# Fitting a nanobody to a bacterial KOW domain protein

The target is a KOW domain-containing protein from bacteria, and the sequence used here may be just one domain of it. The site is a short helix, its flanking loops and the neighbouring strands.

Target sequence: MSSKIQIGDHVKIHLGSKHGDKAGWYEGKVIKIDPYSKHRSFYWVELDESAQTILNIKQISVFNPKNIEKIEE

The binder is a nanobody (VHH) of 117 residues, which starts as: QLQLVESGGGLVQAGGSLRLSCTASGSIYPTGWFRQGPGKEREFVAVISRDGRRTYYVDSVKGRFTISRDNAKNTLYLQMNSLKSEDTAVYYCAARDRYSPTVNLYWGKGTRVTVSS

Here is the predicted structure of the unmutated complex.
């Protein structure tokens, strides 16, 4: 049984090495899900305050499912 | 009136240590340290969550710098150990407004750190 990501979930998202010194995992909350196909969606994540400070953005979209993970509890 | 005051900069030999402090007043709270070296853009150095439980560091300072906060004093610290010449920069404290939803940061005037070989 897969744990499906839903609006309101606490998640971590990954920015790859092309982001230089800002690469890594950042936490946030899913605020919108835009379906793309049967098995793929764009996840819009409102970043936590530390991530907003580092990245200078309030929210970011994630498409690659390897770059977003639900944080339980 | 909003104030954001850094201190602790100075001249230090490579391998040495410095401790920076930043105290905020008014509706703002300090959350991070940034620096700007000669001929470079301002880069983040360390950021700490408001509750103090999560910290983030740029790779070049990991294991050498430690960010911490004292919420009762509305004060942020940066312990800088094993300093290198590439750490030479003006260090700026960044703060956020407690009540505003914007990502805009408030900045101190900066404190100069010079690491000599």
């Amino acid at each position: 049984m897969s744990s499906k990501i839903q609006i309101g979930d606490h998640v971590k998202i990954h920015l790859g090495s092309k982001h230089g010194d800002k690469a890594g995992w950042y936490e946030g909350k899913v605020i919108k899900i835009d379906p793309y196909s049967k098995h793929r969606s764009f996840y819009w994540v409102e970043l936590d305050e530390s991530a907003q400070t580092i990245l200078n953005i309030k929210q970011i979209s994630v498409f690659n499912p390897k770059n977003i993970e639900k944080i339980e509890e | 009136q909003l104030q954001l005051v850094e201190s602790g900069g100075g001249l230090v030999q490579a391998g040495g240590s410095l401790r920076l402090s930043c105290t905020a007043s008014g509706s703002i709270y300090p959350t991070g340290w940034f620096r700007q070296g000669p001929g470079k853009e301002r880069e983040f150095v360390a950021v700490i969550s408001r509750d103090g439980r999560r910290t983030y560091y740029v790779d070049s300072v990991k294991g050498r710098f430690t960010i911490s906060r004292d919420n009762a004093k509305n004060t942020l610290y940066l312990q800088m150990n094993s300093l290198k010449s590439e750490d030479t920069a003006v260090y700026y404290c960044a703060a956020r407004d407690r009540y505003s939803p914007t990502v805009n940061l408030y900045w101190g005037k900066g404190t100069r750190v010079t690491v000599s070989s």

Numbering is sequential along each chain and follows no antibody scheme. The target's helix runs from Glu49 to Ile54, with acidic Glu27 and Asp48 nearby and a loop carrying Asn56, Ile57 and Lys58 just beyond it.

All structures and changes in binding here are computed by a model, with nothing measured in the lab. Each candidate mutates the binder and is compared with the reference, the best design so far, which at first is the starting nanobody.

## Along the target's helix

What does Arg96Asn do, given that the binder's arginine lies against target Glu49 and hydrogen-bonds to target Gln52?

Prediction: The mutation is expected to hurt, and the model cannot place the nanobody with confidence. Asparagine is shorter and uncharged, so it probably lacks both the reach and the attraction to this acidic surface.

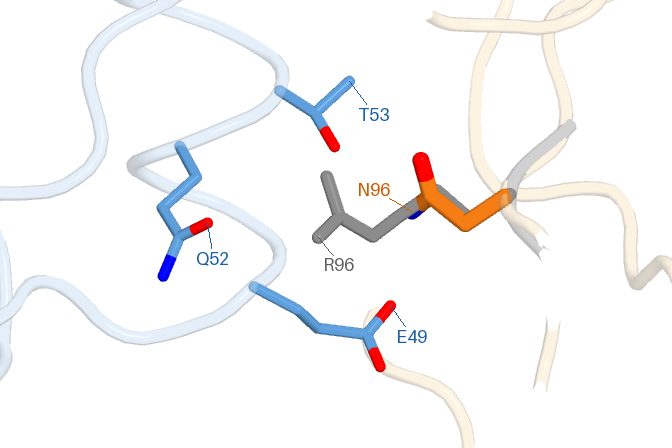
Arg96Asn is overlaid on the reference pose near target Glu49, Gln52 and Thr53, with the old side chain gray, the new one orange and target residues blue. Here and below, any dashes link polar atoms that lie close in one sampled model; a bond that most other predictions lack is treated as absent in the text.

How do Val47Leu, Ser49Asn and Arg96Lys fare together? Binder Val47 rests on target Ser50, Thr53 and Ile54, binder Ser49 grazes target Ser50, and binder Arg96 meets target Glu49 and Gln52.

Prediction: Predicted binding is weaker, and no reliable pose emerges. The larger residues at 47 and 49 may crowd the helix, while lysine keeps arginine's charge without its branched hydrogen-bonding tip. These effects cannot be separated here.

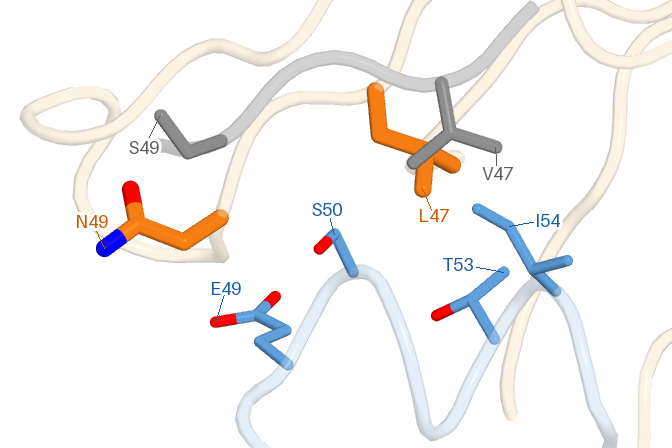
Val47Leu and Ser49Asn appear beside target Glu49, Ser50, Thr53 and Ile54.

What about Val47Met, Ser49Leu and Arg54Thr? The first two replace the same helix-facing residues, and the third replaces a salt bridge partner of target Glu27.

Prediction: This candidate is less likely to bind, by the model, and its placement is uncertain. Added bulk against the helix or the shorter side chain at 54 could be responsible.

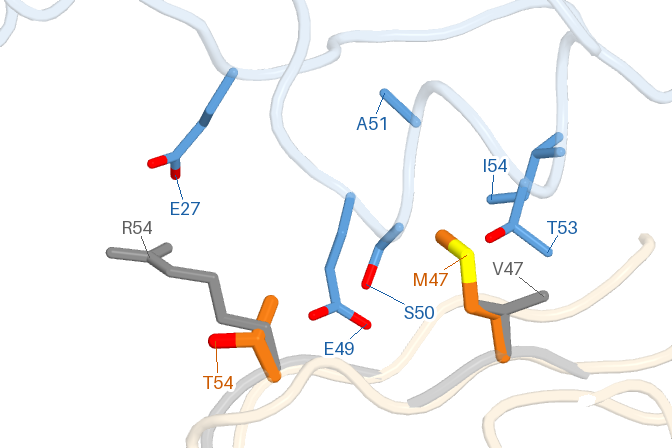
Val47Met and Arg54Thr are laid onto the reference pose, with target Glu27 and helix residues including Ser50 and Ile54.

What follows from Tyr29Glu, Val47Ser and Arg54Lys? The tyrosine touches and hydrogen-bonds to target Glu49, the valine sits on the helix, and the arginine pairs with target Glu27.

Prediction: The set is predicted to destabilize the complex, leaving no trustworthy contacts to inspect. Glutamate may repel target Glu49, and serine offers little nonpolar surface to target Ile54, but no mutation is tested alone.

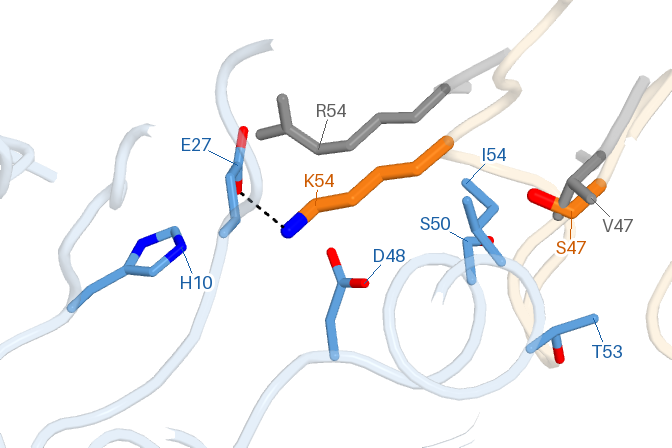
Val47Ser and Arg54Lys are drawn with target Glu27, Asp48, Ser50, Thr53 and Ile54.

## The loop after the helix

What happens with Pro101Ser, Val103Ile and Asn104Arg? The proline makes a backbone hydrogen bond with target Lys58, the valine leans on target Gln52 and Lys58, and the asparagine has no lasting partner on the target.

Prediction: Predicted binding is stronger, and all three mutations carry forward into a new reference. Binder Ser101 keeps the backbone bond, Ile103 adds target Asn56 and Ile57 to the valine's contacts, and Arg104 finds no steady partner. Isoleucine's extra carbon plausibly fills space along the loop, though the credit belongs to the set.

Elsewhere, binder Ser49 gains a backbone hydrogen bond with target Ser50, binder Arg54 reaches target Asp48, and binder Tyr56 meets target Tyr26. Binder Arg96 stops resting on target Glu49, although it hydrogen-bonds to that residue's backbone.

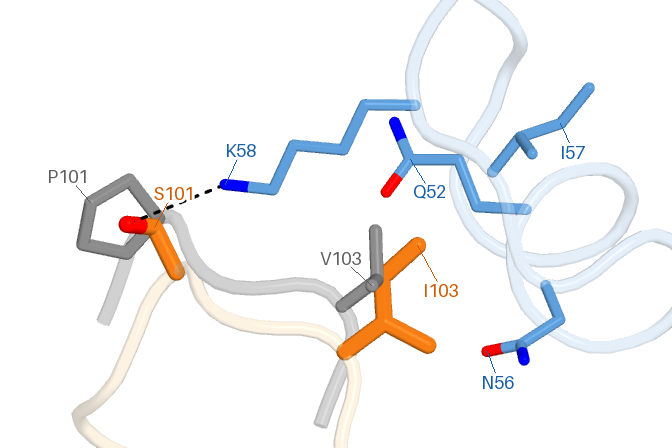
Val103Ile and Pro101Ser are shown with target Gln52, Asn56, Ile57 and Lys58.

## The start of the helix

Does Arg50Ser matter, when the binder's arginine only brushes target Glu49?

Prediction: The change is predicted to be harmless but no improvement, so the reference stays. Serine forms hydrogen bonds with target Glu49, including through the backbone. Extra hydrogen bonds need not add stability, perhaps because they replace bonds to water.

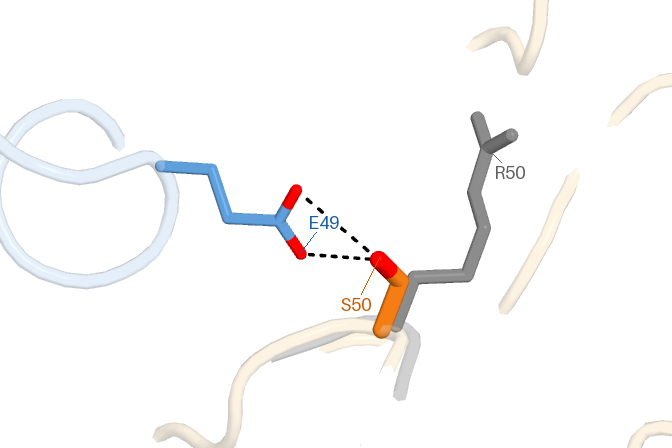
Arg50Ser is shown beside target Glu49.

What does Ser49Gln do at a position that has a backbone hydrogen bond with target Ser50?

Prediction: It is expected to hurt. Glutamine keeps that bond, presses against target Asp48 and Ser50, and hydrogen-bonds to the aspartate, while binder Thr31 gains contact with target Thr53. However, binder Arg54 and Tyr56 lose their packing against target Asp48, and the tyrosine loses its hydrogen bond to the backbone of target Glu27. The longer side chain seems to make its contacts at its neighbours' expense.

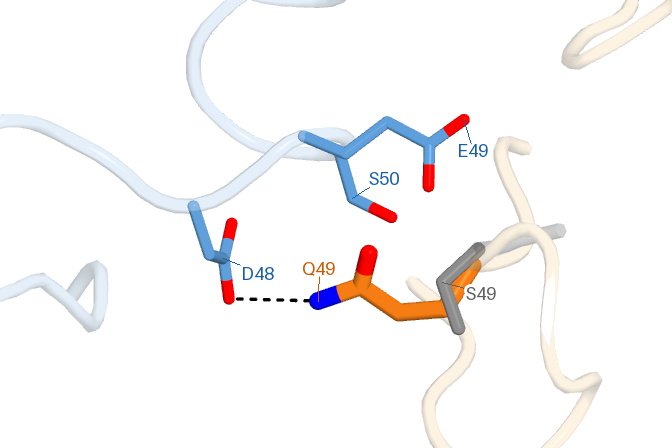
Ser49Gln appears with target Asp48, Glu49 and Ser50.

How does Ser49Thr fare, adding a methyl group to the same serine beside target Ser50?

Prediction: By the model, this candidate is far less likely to bind, and it has no dependable pose. Threonine keeps a hydroxyl, so the likely trouble is its branch close to the backbone.

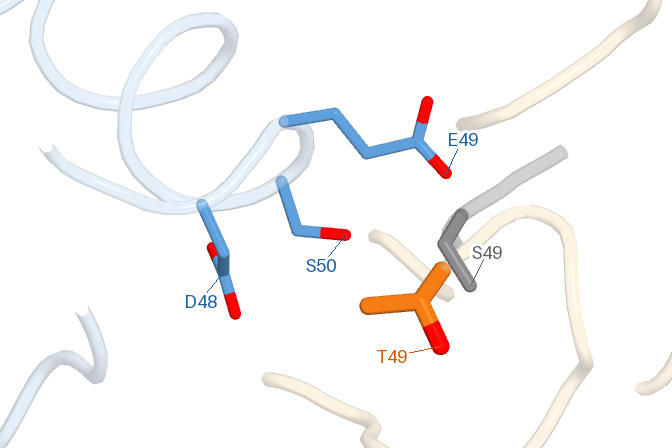
Ser49Thr is drawn near target Asp48, Glu49 and Ser50.

## Across helix and loop

What comes of Arg96Ala, Ser101Trp and Thr102His? The arginine hydrogen-bonds to target Thr53 and the backbone of target Glu49. The serine has its backbone bond with target Lys58, which the threonine only skims.

Prediction: Predicted binding is much weaker, and the model settles on no clear arrangement. Alanine cannot make arginine's side-chain hydrogen bonds, and the new rings may crowd the target's loop, so several causes are possible.

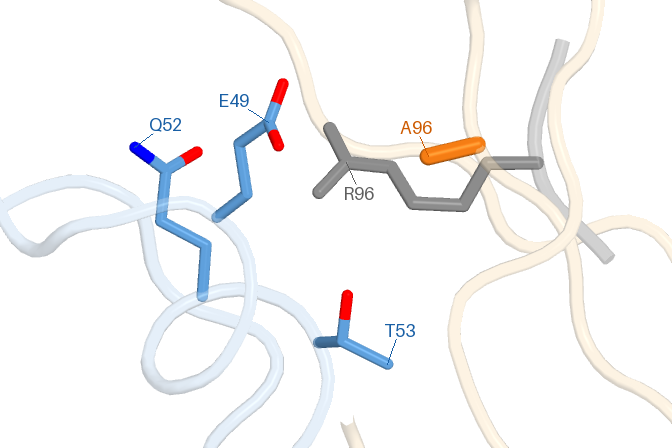
Arg96Ala is shown with target Glu49, Gln52 and Thr53.

And Arg50Lys, Ser101Tyr and Leu105Thr? The arginine lightly touches target Glu49, the serine bonds with target Lys58, and the leucine lies against target Thr53.

Prediction: Together they are predicted to be very harmful, and the pose is too uncertain to interpret. A bulky ring at 101 or the loss of leucine's nonpolar cover could explain it, though neither is isolated.

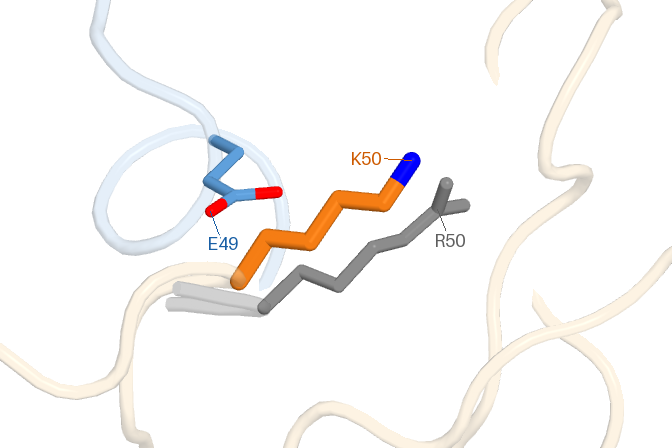
Arg50Lys appears next to target Glu49.

## Around target Glu49 and Ser50

What does Ser49Leu do by itself, replacing the serine that bonds through the backbone with target Ser50?

Prediction: It is predicted to destabilize the complex greatly, and no credible pose results. Glutamine, threonine and leucine differ in chemistry but are all larger than serine, which suggests that space is the limit.

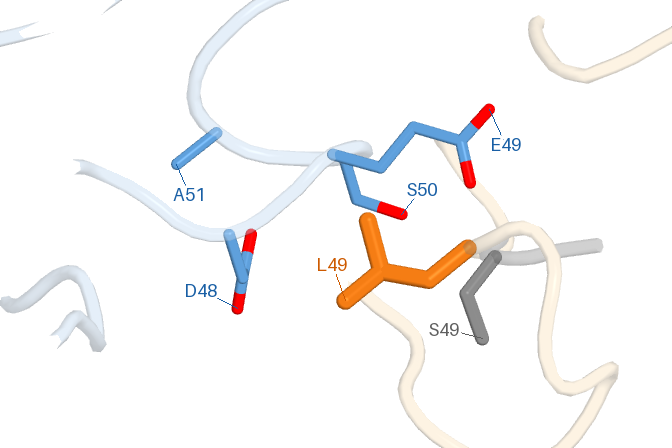
Ser49Leu is superimposed on the reference pose among target Asp48, Glu49, Ser50 and Ala51.

What about Ile48Thr, where the binder's isoleucine makes only glancing contact with target Ser50?

Prediction: Predicted binding is much stronger, and this candidate becomes the reference. Threonine itself still hardly meets the target, but neighbouring binder Ser49 now rests against target Glu49. That small change does not account for so large a gain. A smaller, more polar residue may let this binder strand settle differently against the helix.

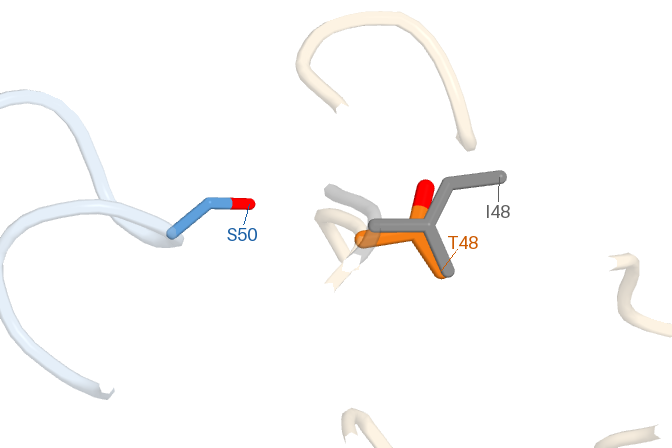
Ile48Thr is shown with target Ser50.

How does this reference respond to Arg96Ser? The arginine now hydrogen-bonds to the target's Gln52, Thr53 and Glu49 backbone.

Prediction: The mutation is expected to hurt badly, and the nanobody's position becomes uncertain. Serine is probably too short to bridge these helix residues, in line with the result for asparagine.

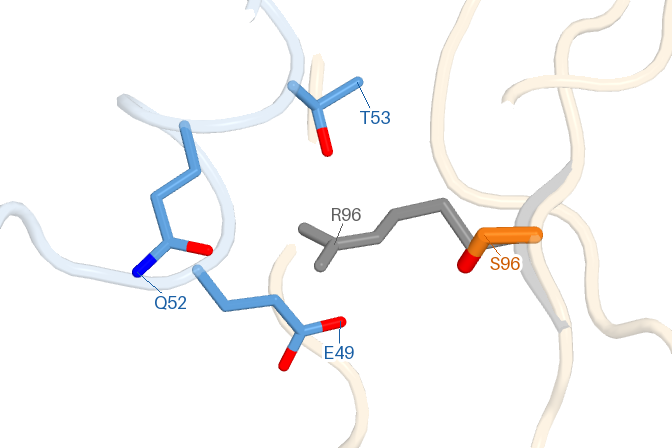
Arg96Ser is laid over the reference pose near target Glu49, Gln52 and Thr53.

What does Ser49Thr do with binder Thr48 beside it? Here the serine touches target Glu49 and retains its backbone bond with target Ser50.

Prediction: Once more, predicted binding is far weaker. Threonine keeps those contacts and binder Thr48 gains a backbone hydrogen bond with target Ser50, but binder Tyr56 loses touch with target Ala51. The methyl may disturb a close fit, although the contacts say little about the size of the loss.

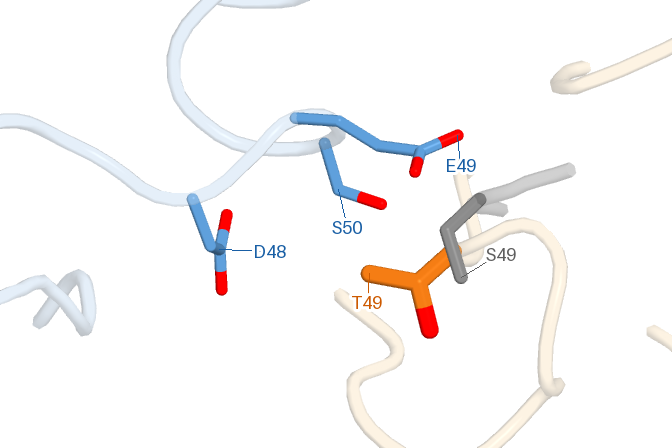
Ser49Thr appears alongside target Asp48, Glu49 and Ser50.

What is the effect of Arg50Ile, where the arginine has a backbone hydrogen bond with target Glu49?

Prediction: Predicted binding is about the same, and the reference is kept. Isoleucine preserves the bond and also lies against the glutamate. A backbone interaction presumably asks little of the side chain.

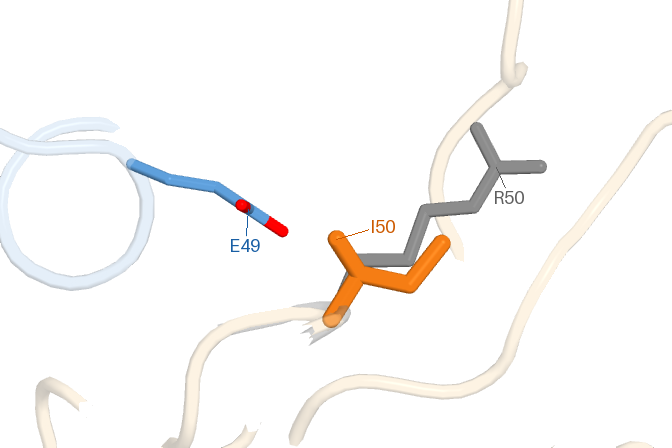
Arg50Ile is drawn beside target Glu49.

## The flanks of the helix

What do Tyr29His, Ser101Thr and Ile103Thr do together? The tyrosine contacts and hydrogen-bonds to target Glu49, the serine bonds with target Lys58, and the isoleucine spans target Gln52, Asn56, Ile57 and Lys58.

Prediction: The model finds this candidate less likely to bind. Binder His29 scarcely reaches target Glu49, while Thr101 keeps the backbone bond. Binder Thr103 stays on the loop and hydrogen-bonds to target Asn56, but loses target Gln52. The smaller residues at 29 and 103 may both loosen the hold on the helix.

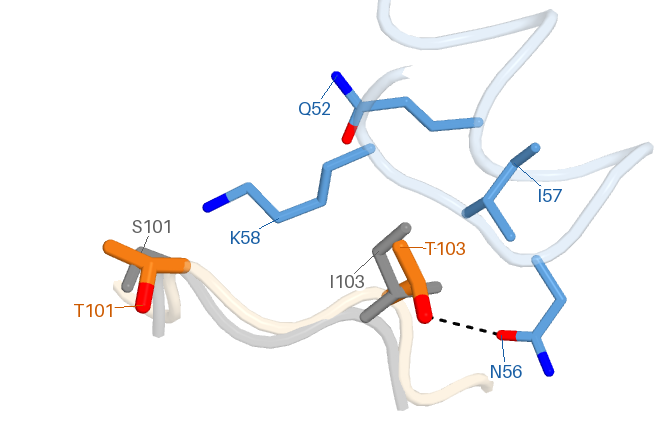
Ile103Thr and Ser101Thr are shown with target Gln52, Asn56, Ile57 and Lys58.

How do Thr48Ser, Arg50His and Arg54Tyr fare? Binder Thr48 grazes target Ser50, and binder Arg50 has its backbone bond with target Glu49. Binder Arg54 forms salt bridges with target Glu27 and Asp48, plus a backbone hydrogen bond with target Ser50.

Prediction: The combination is expected neither to help nor to hurt, and it is not carried forward. Binder Ser48 remains marginal to the interface, and the backbone bonds survive. Binder Tyr54 lies against both acidic residues without salt bridges, suggesting that a large side chain's packing can stand in for charge, unless the other mutations compensate.

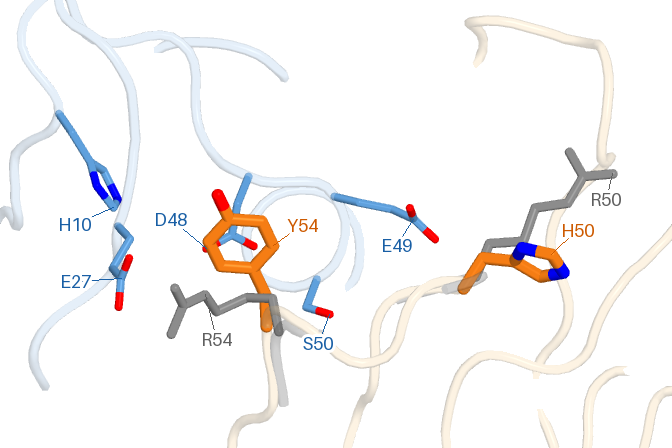
Arg54Tyr and Arg50His appear with target His10, Glu27, Asp48, Glu49 and Ser50.

What does Arg50His do alone, at the position that bonds through the backbone with target Glu49?

Prediction: It is predicted to be harmless, with no real gain, so the reference stands. Histidine keeps the bond, again pointing to the backbone as the useful part of this residue.

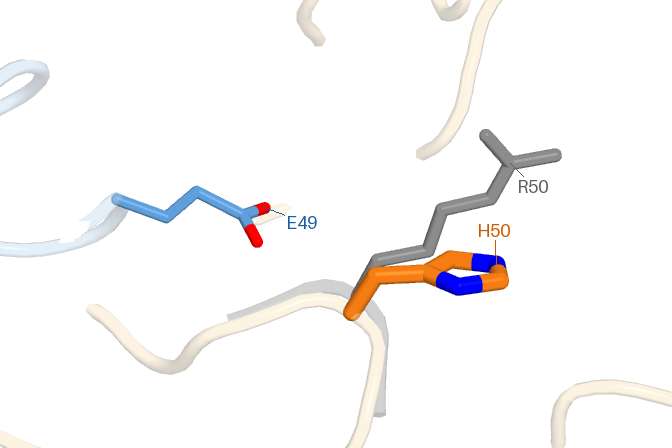
Arg50His is shown next to target Glu49.

## The whole interface

The best design carries Ile48Thr, Pro101Ser, Val103Ile and Asn104Arg. Its predicted binding is much stronger than that of the starting nanobody, though the model is only moderately confident of the interface.

Final sequence: QLQLVESGGGLVQAGGSLRLSCTASGSIYPTGWFRQGPGKEREFVAVTSRDGRRTYYVDSVKGRFTISRDNAKNTLYLQMNSLKSEDTAVYYCAARDRYSSTIRLYWGKGTRVTVSS

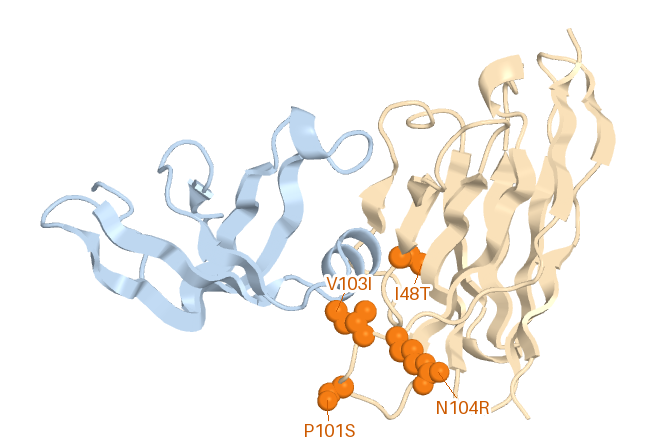
The final complex has the target in pale blue and the binder in pale orange, with side chains that differ from the start as orange spheres.

The predictions favor a binder that fits closely against the target's helix and reaches to both sides of it. On the helix, they favor arginine at binder position 96, long enough to hydrogen-bond to target Glu49, Gln52 and Thr53. Binder Tyr29 also bonds to target Glu49, while binder Phe34, Phe44, Val47 and Leu105 give nonpolar cover to target Thr53 and Ile54, though none of these is tested alone.

On the acidic side, binder Tyr56 and a large residue at 54, arginine or apparently tyrosine, meet target Glu27 and Asp48. On the loop side, the favored combination has binder Ile103 lying along target Asn56 to Lys58, accompanied by Ser101 and Arg104. Near the helix's start, the model prefers threonine to isoleucine at binder position 48, with serine seemingly tolerated, and accepts varied side chains at 50.

The predictions most clearly disfavor enlarging binder Ser49 or shortening binder Arg96. With less certainty, because the mutations come in groups, they also argue against aromatic rings at 101, threonine at 103, and replacing binder Tyr29, Val47 or Leu105.